Consider a patch of protein surface where oily side chains sit beside acidic ones, spread over strands, loops and a little helix. A partner has to cover the oily parts without stranding the charges away from water, and to find matches for exposed backbone groups. That was the problem posed by our target, a DUF2442 domain-containing protein from Bacteroidota.

Here is the target sequence: MENKIKIWFDESQIFIKTILGEQKSMPLKWFPKLLNASKEEREDYSISPFGIHWENIDEDLSFEGFNSFSK

And here is the antibody Fv we began with: VH: QVQLQQSGGGSVKPGGSLKLSCSASGFTVSSYLFSWVRQTPEKRLEWVASMMRSGTAFYPDTVKGRFTISRDTVKNIVYLQMSSLRSEDTAMYYCVRKKDNYAYWGQGTTVTVSS VL: DVLLTQTPLSLPVSLGEQASISCRSSQSILSYDGTIFLEWYLQKPGQSPKLLIYKVSNRASGVPDRFSGSGSGTDFTLKISRVEAEDLGIYYCFQSSNGKSTFGGGTKLEIK

Predicted structure:
């Protein structure tokens, strides 16, 4: 079983699935650089204790943001 | 080369305010995670603020509402605005630029809160 | 809130001996991707803290291989295989999880 976060997109949202199986999402429209990014750009990210970082397009999403929106 | 130069410390009475500065050279402050960490006279280390590259800030409950991390990307400075200061806020304050395999610490600036 | 408890608080050693320092978290510190952002710092007298270990077991740049980190769950250990005089100082564990960070209380490594 993989112990990695899963990240995927539809036309309006970014989704994550945590290693505990929790699925959360946020609206892509809040993140224009990510909304307009290519598939390759969206796949090039890193994880920190604070969130998900797309350094090449200068976009960050906080885990707190996912938790607050999904409440 | 990378350098973090701190300023803005000093002595204040309880209830007072101070704004600490961390001037960066050799890199752009908006490209890194920044944190403020303090060391008490008893040598305990305490995290007091972080800012992501996006500008999103995080604080422990002990200082939330009293401390604000901010930055000026033109002057290339990271700030810590401290208000409603208490004696337990007395410490050496460090700004820290962090990446996985290394951390750069400023030289520290002392804040003393006493009557 | 995550509390990190370090033991011992003071660790007297002879030069050349092994040293082991424990750090225990009050709760799980796993990130959403299963990464544990647990670090070890050394503060030598008169200096800022310096990073030794990141992500539990990875040595920071320039750190000698006599330093090793290990652990899982809530129990983490820093080991120094043969203590040298330059290793003396205060060791801190540090964690970041869920947008908050905490330090352990410190362990002073000193000559017996």
């Amino acid at each position: 079983m993989e112990n990695k976060i899963k990240i995927w997109f539809d036309e309006s949202q970014i989704f994550i699935k945590t290693i505990l199986g929790e699925q959360k999402s946020m609206p892509l429209k809040w993140f224009p650089k990510l909304l307009n990014a290519s598939k390759e750009e969206r796949e090039d990210y890193s994880i920190s204790p604070f969130g998900i970082h797309w350094e090449n397009i200068d976009e960050d999403l906080s885990f707190e943001g996912f938790n607050s929106f999904s409440k | 080369q990378v350098q973090l130069q701190q300023s803005g410390g000093g002595s204040v009475k309880p209830g007072g305010s101070l704004k600490l500065s961390c001037s960066a050279s050799g890199f752009t402050v908006s490209s890194y995670l920044f944190s403020w960490v303090r060391q008490t006279p008893e040598k305990r280390l305490e995290w007091v603020a972080s800012m992501m590259r996006s500008g999103t800030a995080f604080y422990p409950d002990t200082v939330k509402g009293r401390f604000t991390i901010s930055r000026d990307t033109v002057k290339n400075i990271v700030y810590l605005q401290m208000s409603s200061l208490r004696s337990e806020d007395t410490a050496m304050y460090y700004c820290v630029r962090k990446k996985d395999n290394y951390a750069y610490w400023g030289q520290g600036t002392t804040v003393t809160v006493s009557s | 809130d995550v509390l990190l408890t370090q033991t011992p608080l003071s660790l007297p050693v002879s030069l050349g001996e092994q040293a082991s320092i424990s750090c225990r978290s009050s709760q799980s510190i796993l990130s959403y991707d299963g990464t544990i952002f647990l670090e070890w710092y050394l503060q030598k007298p008169g200096q800022s803290p310096k990073l030794l270990i990141y992500k539990v077991s990875n040595r920071a740049s320039g750190v000698p291989d006599r330093f090793s980190g290990s652990g899982s769950g809530t129990d983490f250990t820093l080991k120094i295989s043969r203590v040298e005089a330059e290793d003396l100082g205060i060791y801190y564990c540090f964690q970041s999880s869920n947008g908050k960070s905490t330090f352990g209380g410190g362990t002073k490594l000193e000559i017996k």

Everything I say about structures and binding comes from computation, with nothing measured. Binder residues carry H: for the heavy chain or L: for the light chain, numbered sequentially along each, and residues without a prefix are the target's. Each variant was built on the incumbent, the best design so far. The first incumbent was the starting Fv, which could not be placed on the target with confidence.

## Variant 1: CDR-L1

For L:Asp33Phe/L:Phe37Leu, predicted binding to the target was lower. One edit replaced a charge with an aromatic ring, and the other replaced a ring with a branched chain. Neither design had a reliable pose, so contacts could not explain the loss.

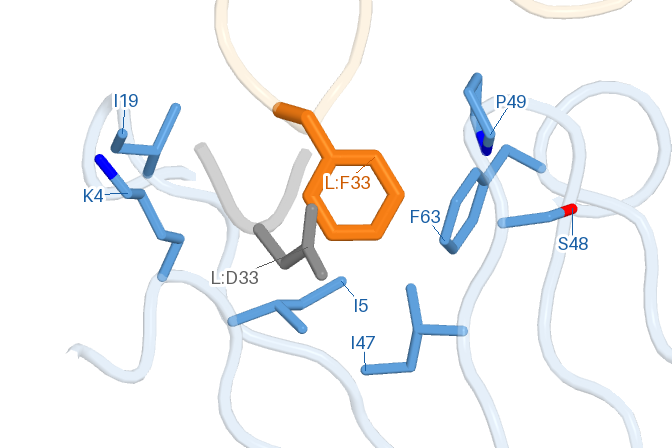
L:Asp33Phe with target Ile5, Ile19 and Ile47, showing the old side chain in gray, the new in orange and target residues in blue. Here and below, any dashes link polar atoms that lie close in one sampled model; the description keeps to bonds found in a majority of the models.

## Variant 2: CDR-H2

We made one change to the binder: H:Ser54Leu. The predicted outcome for binding was essentially no change. A small hydroxyl side chain became a larger, oily one, but the placement remained uncertain and we kept the incumbent.

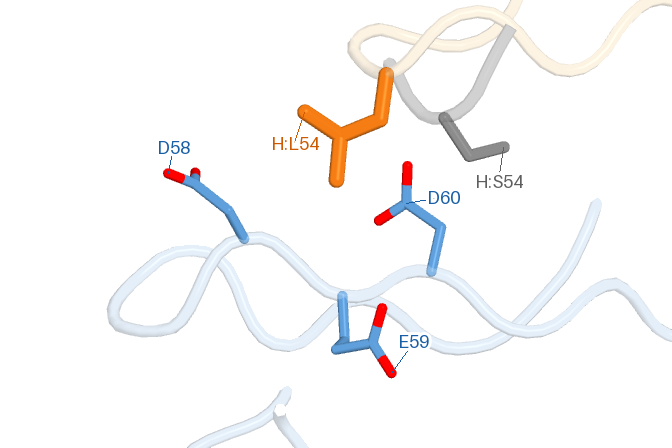
H:Ser54Leu with target Asp58, Glu59 and Asp60.

## Variant 3: CDR-H3, L1 and L3

We tried H:Lys99Arg/L:Tyr32Asn/L:Ser101Thr; binding dropped, according to the model. Two edits were conservative, while the one in CDR-L1 removed a broad aromatic surface. That made it a plausible suspect, but there was no dependable pose to check it against.

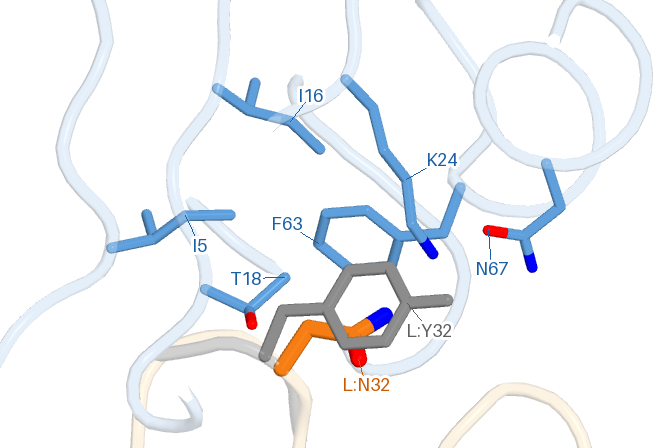
L:Tyr32Asn with target Ile16, Thr18, Lys24, Phe63 and Asn67.

## Variant 4: CDR-H2 and L1

With H:Ser50Leu/L:Ser31Arg, computed binding was weaker. Both serines gave way to much bigger residues, one oily and one positive. The complex was still ill defined, so I cannot tell you whether bulk or charge mattered.

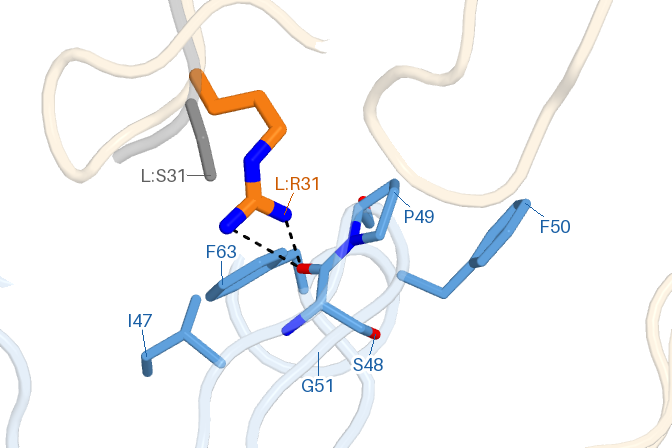
L:Ser31Arg with target Ile47, Ser48, Pro49 and Phe50.

## Variant 5: CDR-H1 and H2

The next change was H:Leu33Val/H:Ser54Asp, and the predicted outcome for binding was a decline. We had shortened a hydrophobic side chain and added a negative charge. Either could be costly against an oily, acidic surface, though without a settled pose this remained conjecture.

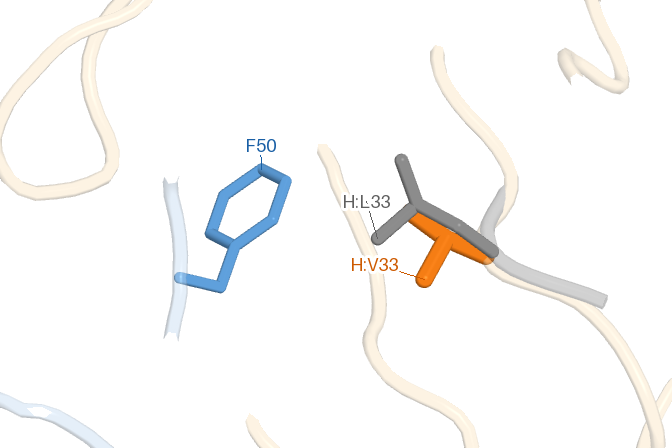
H:Leu33Val with target Phe50.

## Variant 6: CDR-L1 and L3

We tried L:Asp33Ile/L:Gly99Glu; modelled binding fell. The pair removed an acid from one loop and put one in another, at the expense of a flexible glycine. Again, no trustworthy contacts were available to explain it.

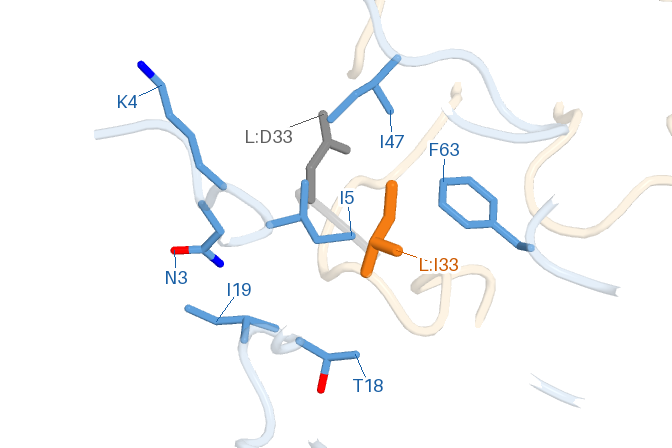
L:Asp33Ile with target Ile5, Ile19, Ile47 and Phe63.

## Variant 7: CDR-L1 and L3

For L:Tyr32Ile/L:Asp33Asn/L:Ser96Ala, binding was predicted to be lower. This stripped out a ring, a charge and a hydroxyl, and the pose stayed unresolved. Notice that replacing L:Tyr32 or L:Asp33 had so far always accompanied a loss, though never as a lone edit.

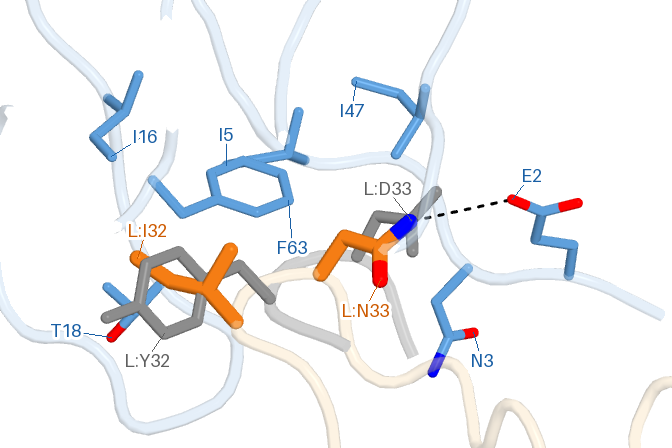
L:Tyr32Ile/L:Asp33Asn with target Ile5, Ile16, Ile47 and Phe63.

## Variant 8: CDR-H1, H3 and L1

We changed the binder by H:Leu33Trp/H:Lys98Arg/L:Phe37Trp. The predicted outcome for binding was an improvement, and this became the incumbent.

Now we had a pose to read. H:Trp33 and L:Trp37 both rested against Ser48 and Pro49 of the target, while H:Arg98 only grazed Pro49. Proline's ring sits well against an aromatic face, so the two indoles may have given that loop a place to settle. The edits arrived together, however, and none could claim the gain alone.

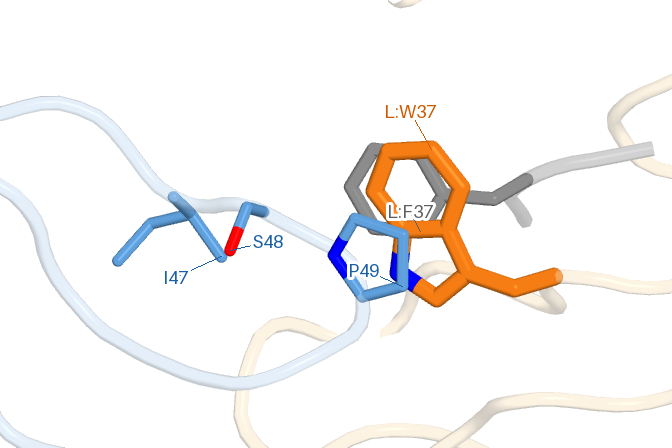
L:Phe37Trp with target Ile47, Ser48 and Pro49.

## Variant 9: CDR-H3 and L3

We tried H:Arg98Leu/L:Gly99Leu/L:Lys100Arg; binding dropped sharply, according to the model. The original residues had made only glancing contacts: H:Arg98 with Pro49, L:Gly99 with Pro49 and Phe50, and L:Lys100 with Glu64. Yet the variant had no reliable pose. One possibility is that a leucine could not fit where glycine had lain beside the target loop.

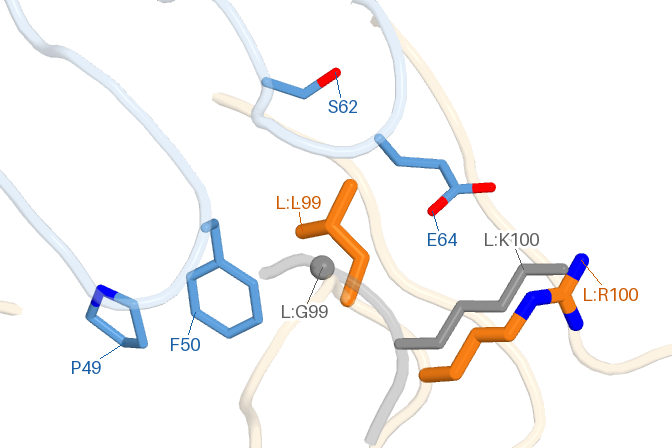
L:Gly99Leu/L:Lys100Arg with target Pro49, Phe50, Ser62 and Glu64.

## Variant 10: CDR-H1 and L3

For H:Trp33Asp/H:Ser35Lys/L:Gly99Arg, predicted binding was far lower. H:Trp33 had covered Ser48 and Pro49, H:Ser35 had brushed Phe50, and L:Gly99 had skimmed Pro49 and Phe50. With all three charged, the pose dissolved. Charges are expensive to bury against nonpolar rings, which probably contributed, as may the loss of the indole.

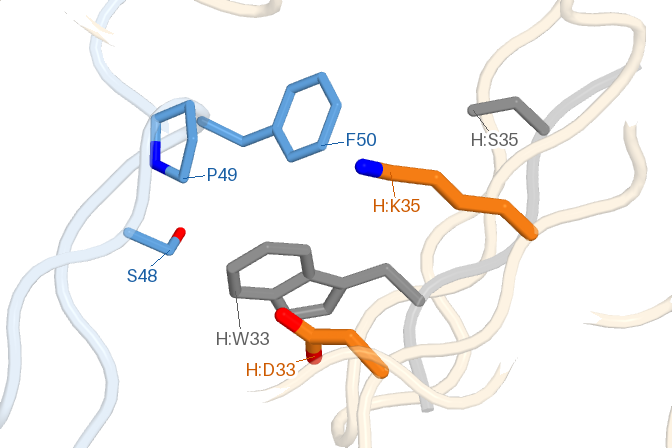
H:Trp33Asp/H:Ser35Lys with target Ser48, Pro49 and Phe50.

## Variant 11: CDR-H2 and L1

Our next change was H:Arg53Tyr/L:Trp37Phe. The computed outcome for binding was about the same, so the incumbent stayed.

H:Arg53 had formed a salt bridge with Glu55, and had both packed against and hydrogen-bonded to His53. The tyrosine gave up those polar links but lay against His53 and Asp60, with a backbone hydrogen bond to Asp60. L:Phe37 still covered Ser48 and Pro49, although L:Leu30 lost its packing on Ile19. Gains and losses may have cancelled, and the smaller ring seemed adequate here.

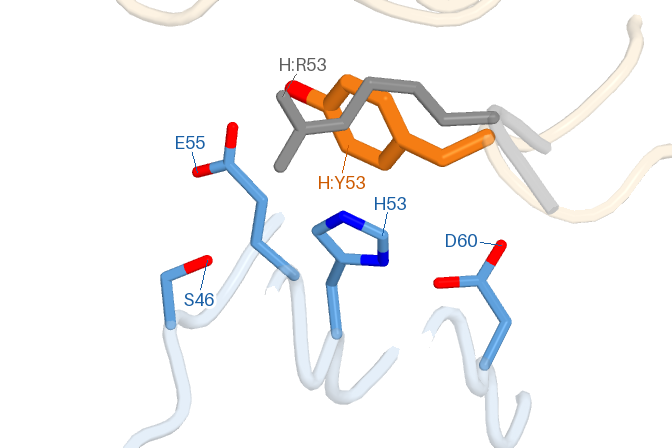
H:Arg53Tyr with target Ser46, His53, Glu55 and Asp60.

## Variant 12: CDR-L3

We tried L:Ser97Ile; binding rose greatly, according to the model, and we had a new incumbent. As a lone edit, it earned the credit. But serine and isoleucine alike made only marginal contact with Pro49, so direct contact did not explain the gain. Perhaps the larger hydrophobic side chain steadied CDR-L3, whose backbone now hydrogen-bonded to Pro49 through L:Asn98 and L:Gly99.

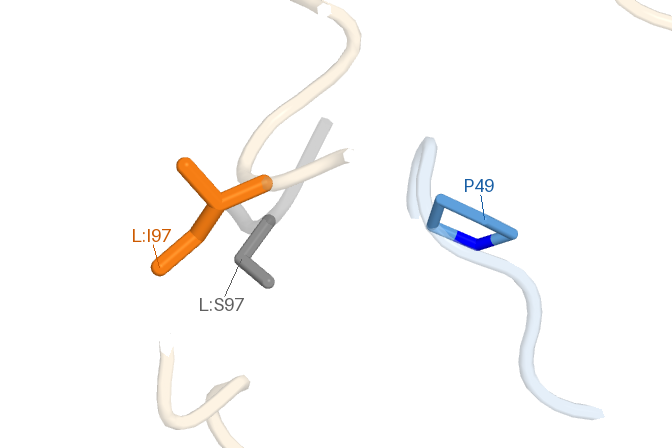
L:Ser97Ile with target Pro49.

## Variant 13: CDR-L1 and L3

With L:Asp33Ala/L:Gly34Ala/L:Gly99Met, expected binding was much weaker. L:Asp33 had packed against Ile5 and Ile47, L:Gly34 had lightly met Asn3 and Ile19, and L:Gly99 had shared a backbone hydrogen bond with Pro49. No dependable pose survived. Glycine permits turns and close approaches that other residues resist, so either loop may have been distorted, and the shortened L:33 side chain may also have cost packing.

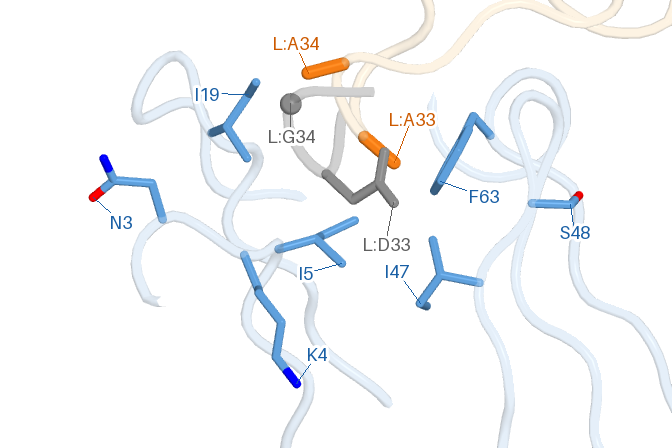
L:Asp33Ala/L:Gly34Ala with target Asn3, Ile5, Ile19 and Ile47.

## Variant 14: CDR-L3

We made a single change, L:Ile97Tyr. The predicted outcome for binding was no real change, and we kept isoleucine. Tyrosine likewise only brushed Pro49, while neighbouring L:Asn98 lost its backbone hydrogen bond to that proline. So that bond alone was unlikely to explain isoleucine's advantage over serine. I would infer that this position benefited from nonpolar bulk, with some freedom of shape.

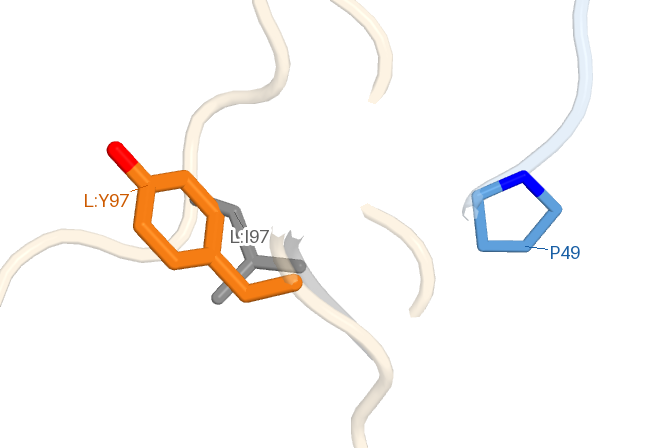
L:Ile97Tyr with target Pro49.

## Variant 15: CDR-L1 and L3

We tried L:Trp37Phe/L:Gly99Lys; modelled binding fell steeply. The incumbent had L:Trp37 against Ser48 and Pro49, and L:Gly99 bonded backbone to backbone with Pro49, whereas the variant could not be placed reliably. Phenylalanine had been tolerated in variant 11, albeit in a different background, so suspicion fell on losing the glycine.

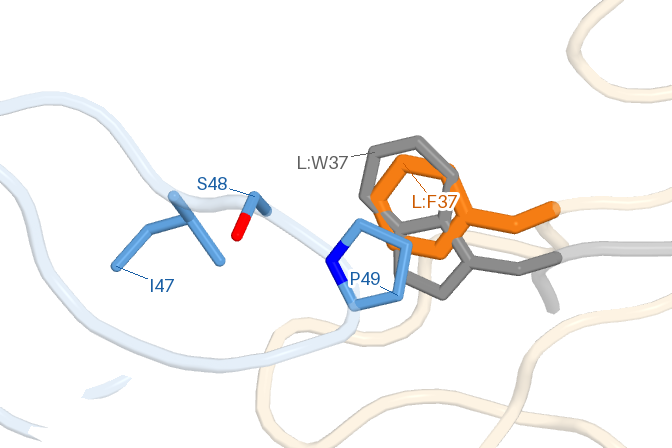
L:Trp37Phe with target Ile47, Ser48 and Pro49.

## Variant 16: CDR-H2 and H3

For H:Ser54Ala/H:Lys99Glu, predicted binding was higher, and both edits were carried forward.

H:Ser54 had packed on Asp60 and made hydrogen bonds to it. Alanine lost the side-chain bond, kept the backbone one, and packed along Asp58, Glu59 and Asp60. Nearby, H:Gly55 and H:Thr56 gained backbone hydrogen bonds to Asp60, and H:Met52 gained packing on Gly51. The loop may simply have seated more closely. H:99 had no persistent target contact as either lysine or glutamate, but an indirect effect of that charge reversal could not be excluded.

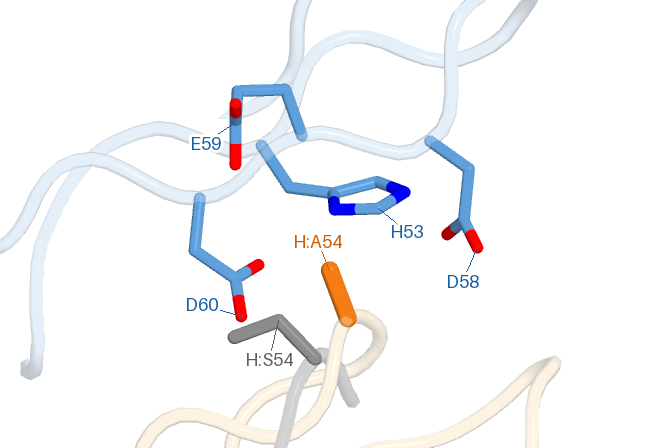
H:Ser54Ala with target His53, Asp58, Glu59 and Asp60.

## What the target asks of a binder

Variant 16 was the best design overall, with predicted binding far better than at the start and an interface modelled with moderate confidence. It carried H:Leu33Trp/H:Ser54Ala/H:Lys98Arg/H:Lys99Glu and L:Phe37Trp/L:Ser97Ile.

Its sequence was: VH: QVQLQQSGGGSVKPGGSLKLSCSASGFTVSSYWFSWVRQTPEKRLEWVASMMRAGTAFYPDTVKGRFTISRDTVKNIVYLQMSSLRSEDTAMYYCVRREDNYAYWGQGTTVTVSS VL: DVLLTQTPLSLPVSLGEQASISCRSSQSILSYDGTIWLEWYLQKPGQSPKLLIYKVSNRASGVPDRFSGSGSGTDFTLKISRVEAEDLGIYYCFQSINGKSTFGGGTKLEIK

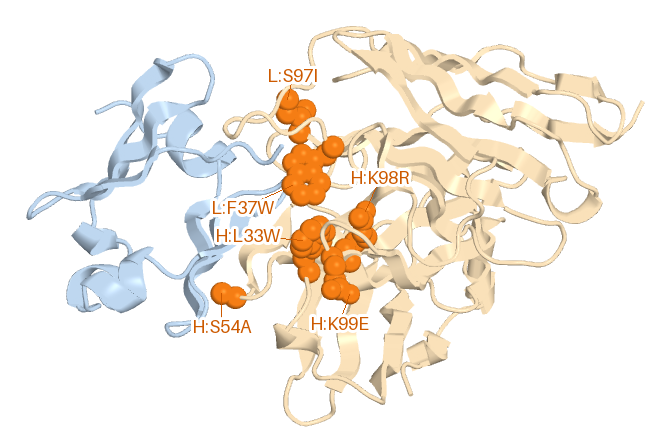
The whole final complex, with the target pale blue, the binder pale orange and side chains that differ from the start as orange spheres.

So what did the predictions favor? First, an aromatic surround for the target's Ser48, Pro49 and Phe50 loop. H:Trp33 and L:Trp37 supplied it, with H:Met52 and H:Phe58 also against Phe50. CDR-L3 met Pro49 through its backbone, and did best with a bulky residue at L:97 and glycine at L:99.

Second, they favored meeting Asp60 with the backbone of H:54 to H:56 and the hydroxyl of H:Thr56, with a small residue at H:54. H:Arg53 reached Ser46 and Glu55, although tyrosine appeared a workable alternative.

Third, they favored keeping CDR-L1 spread over the neighbouring hydrophobic surface. L:Tyr32 lay against Ile16 and Phe63 and hydrogen-bonded to Asn67, L:Leu30 covered Ile19 and Leu20, and L:Asp33 met Ile5 and Ile47.

They disfavored new charges against Pro49 and Phe50, replacements of L:Tyr32 or L:Asp33, and every side chain tried in place of L:Gly99. Each of those warnings came from combined edits, so take them as likely hazards whose individual costs remain unknown.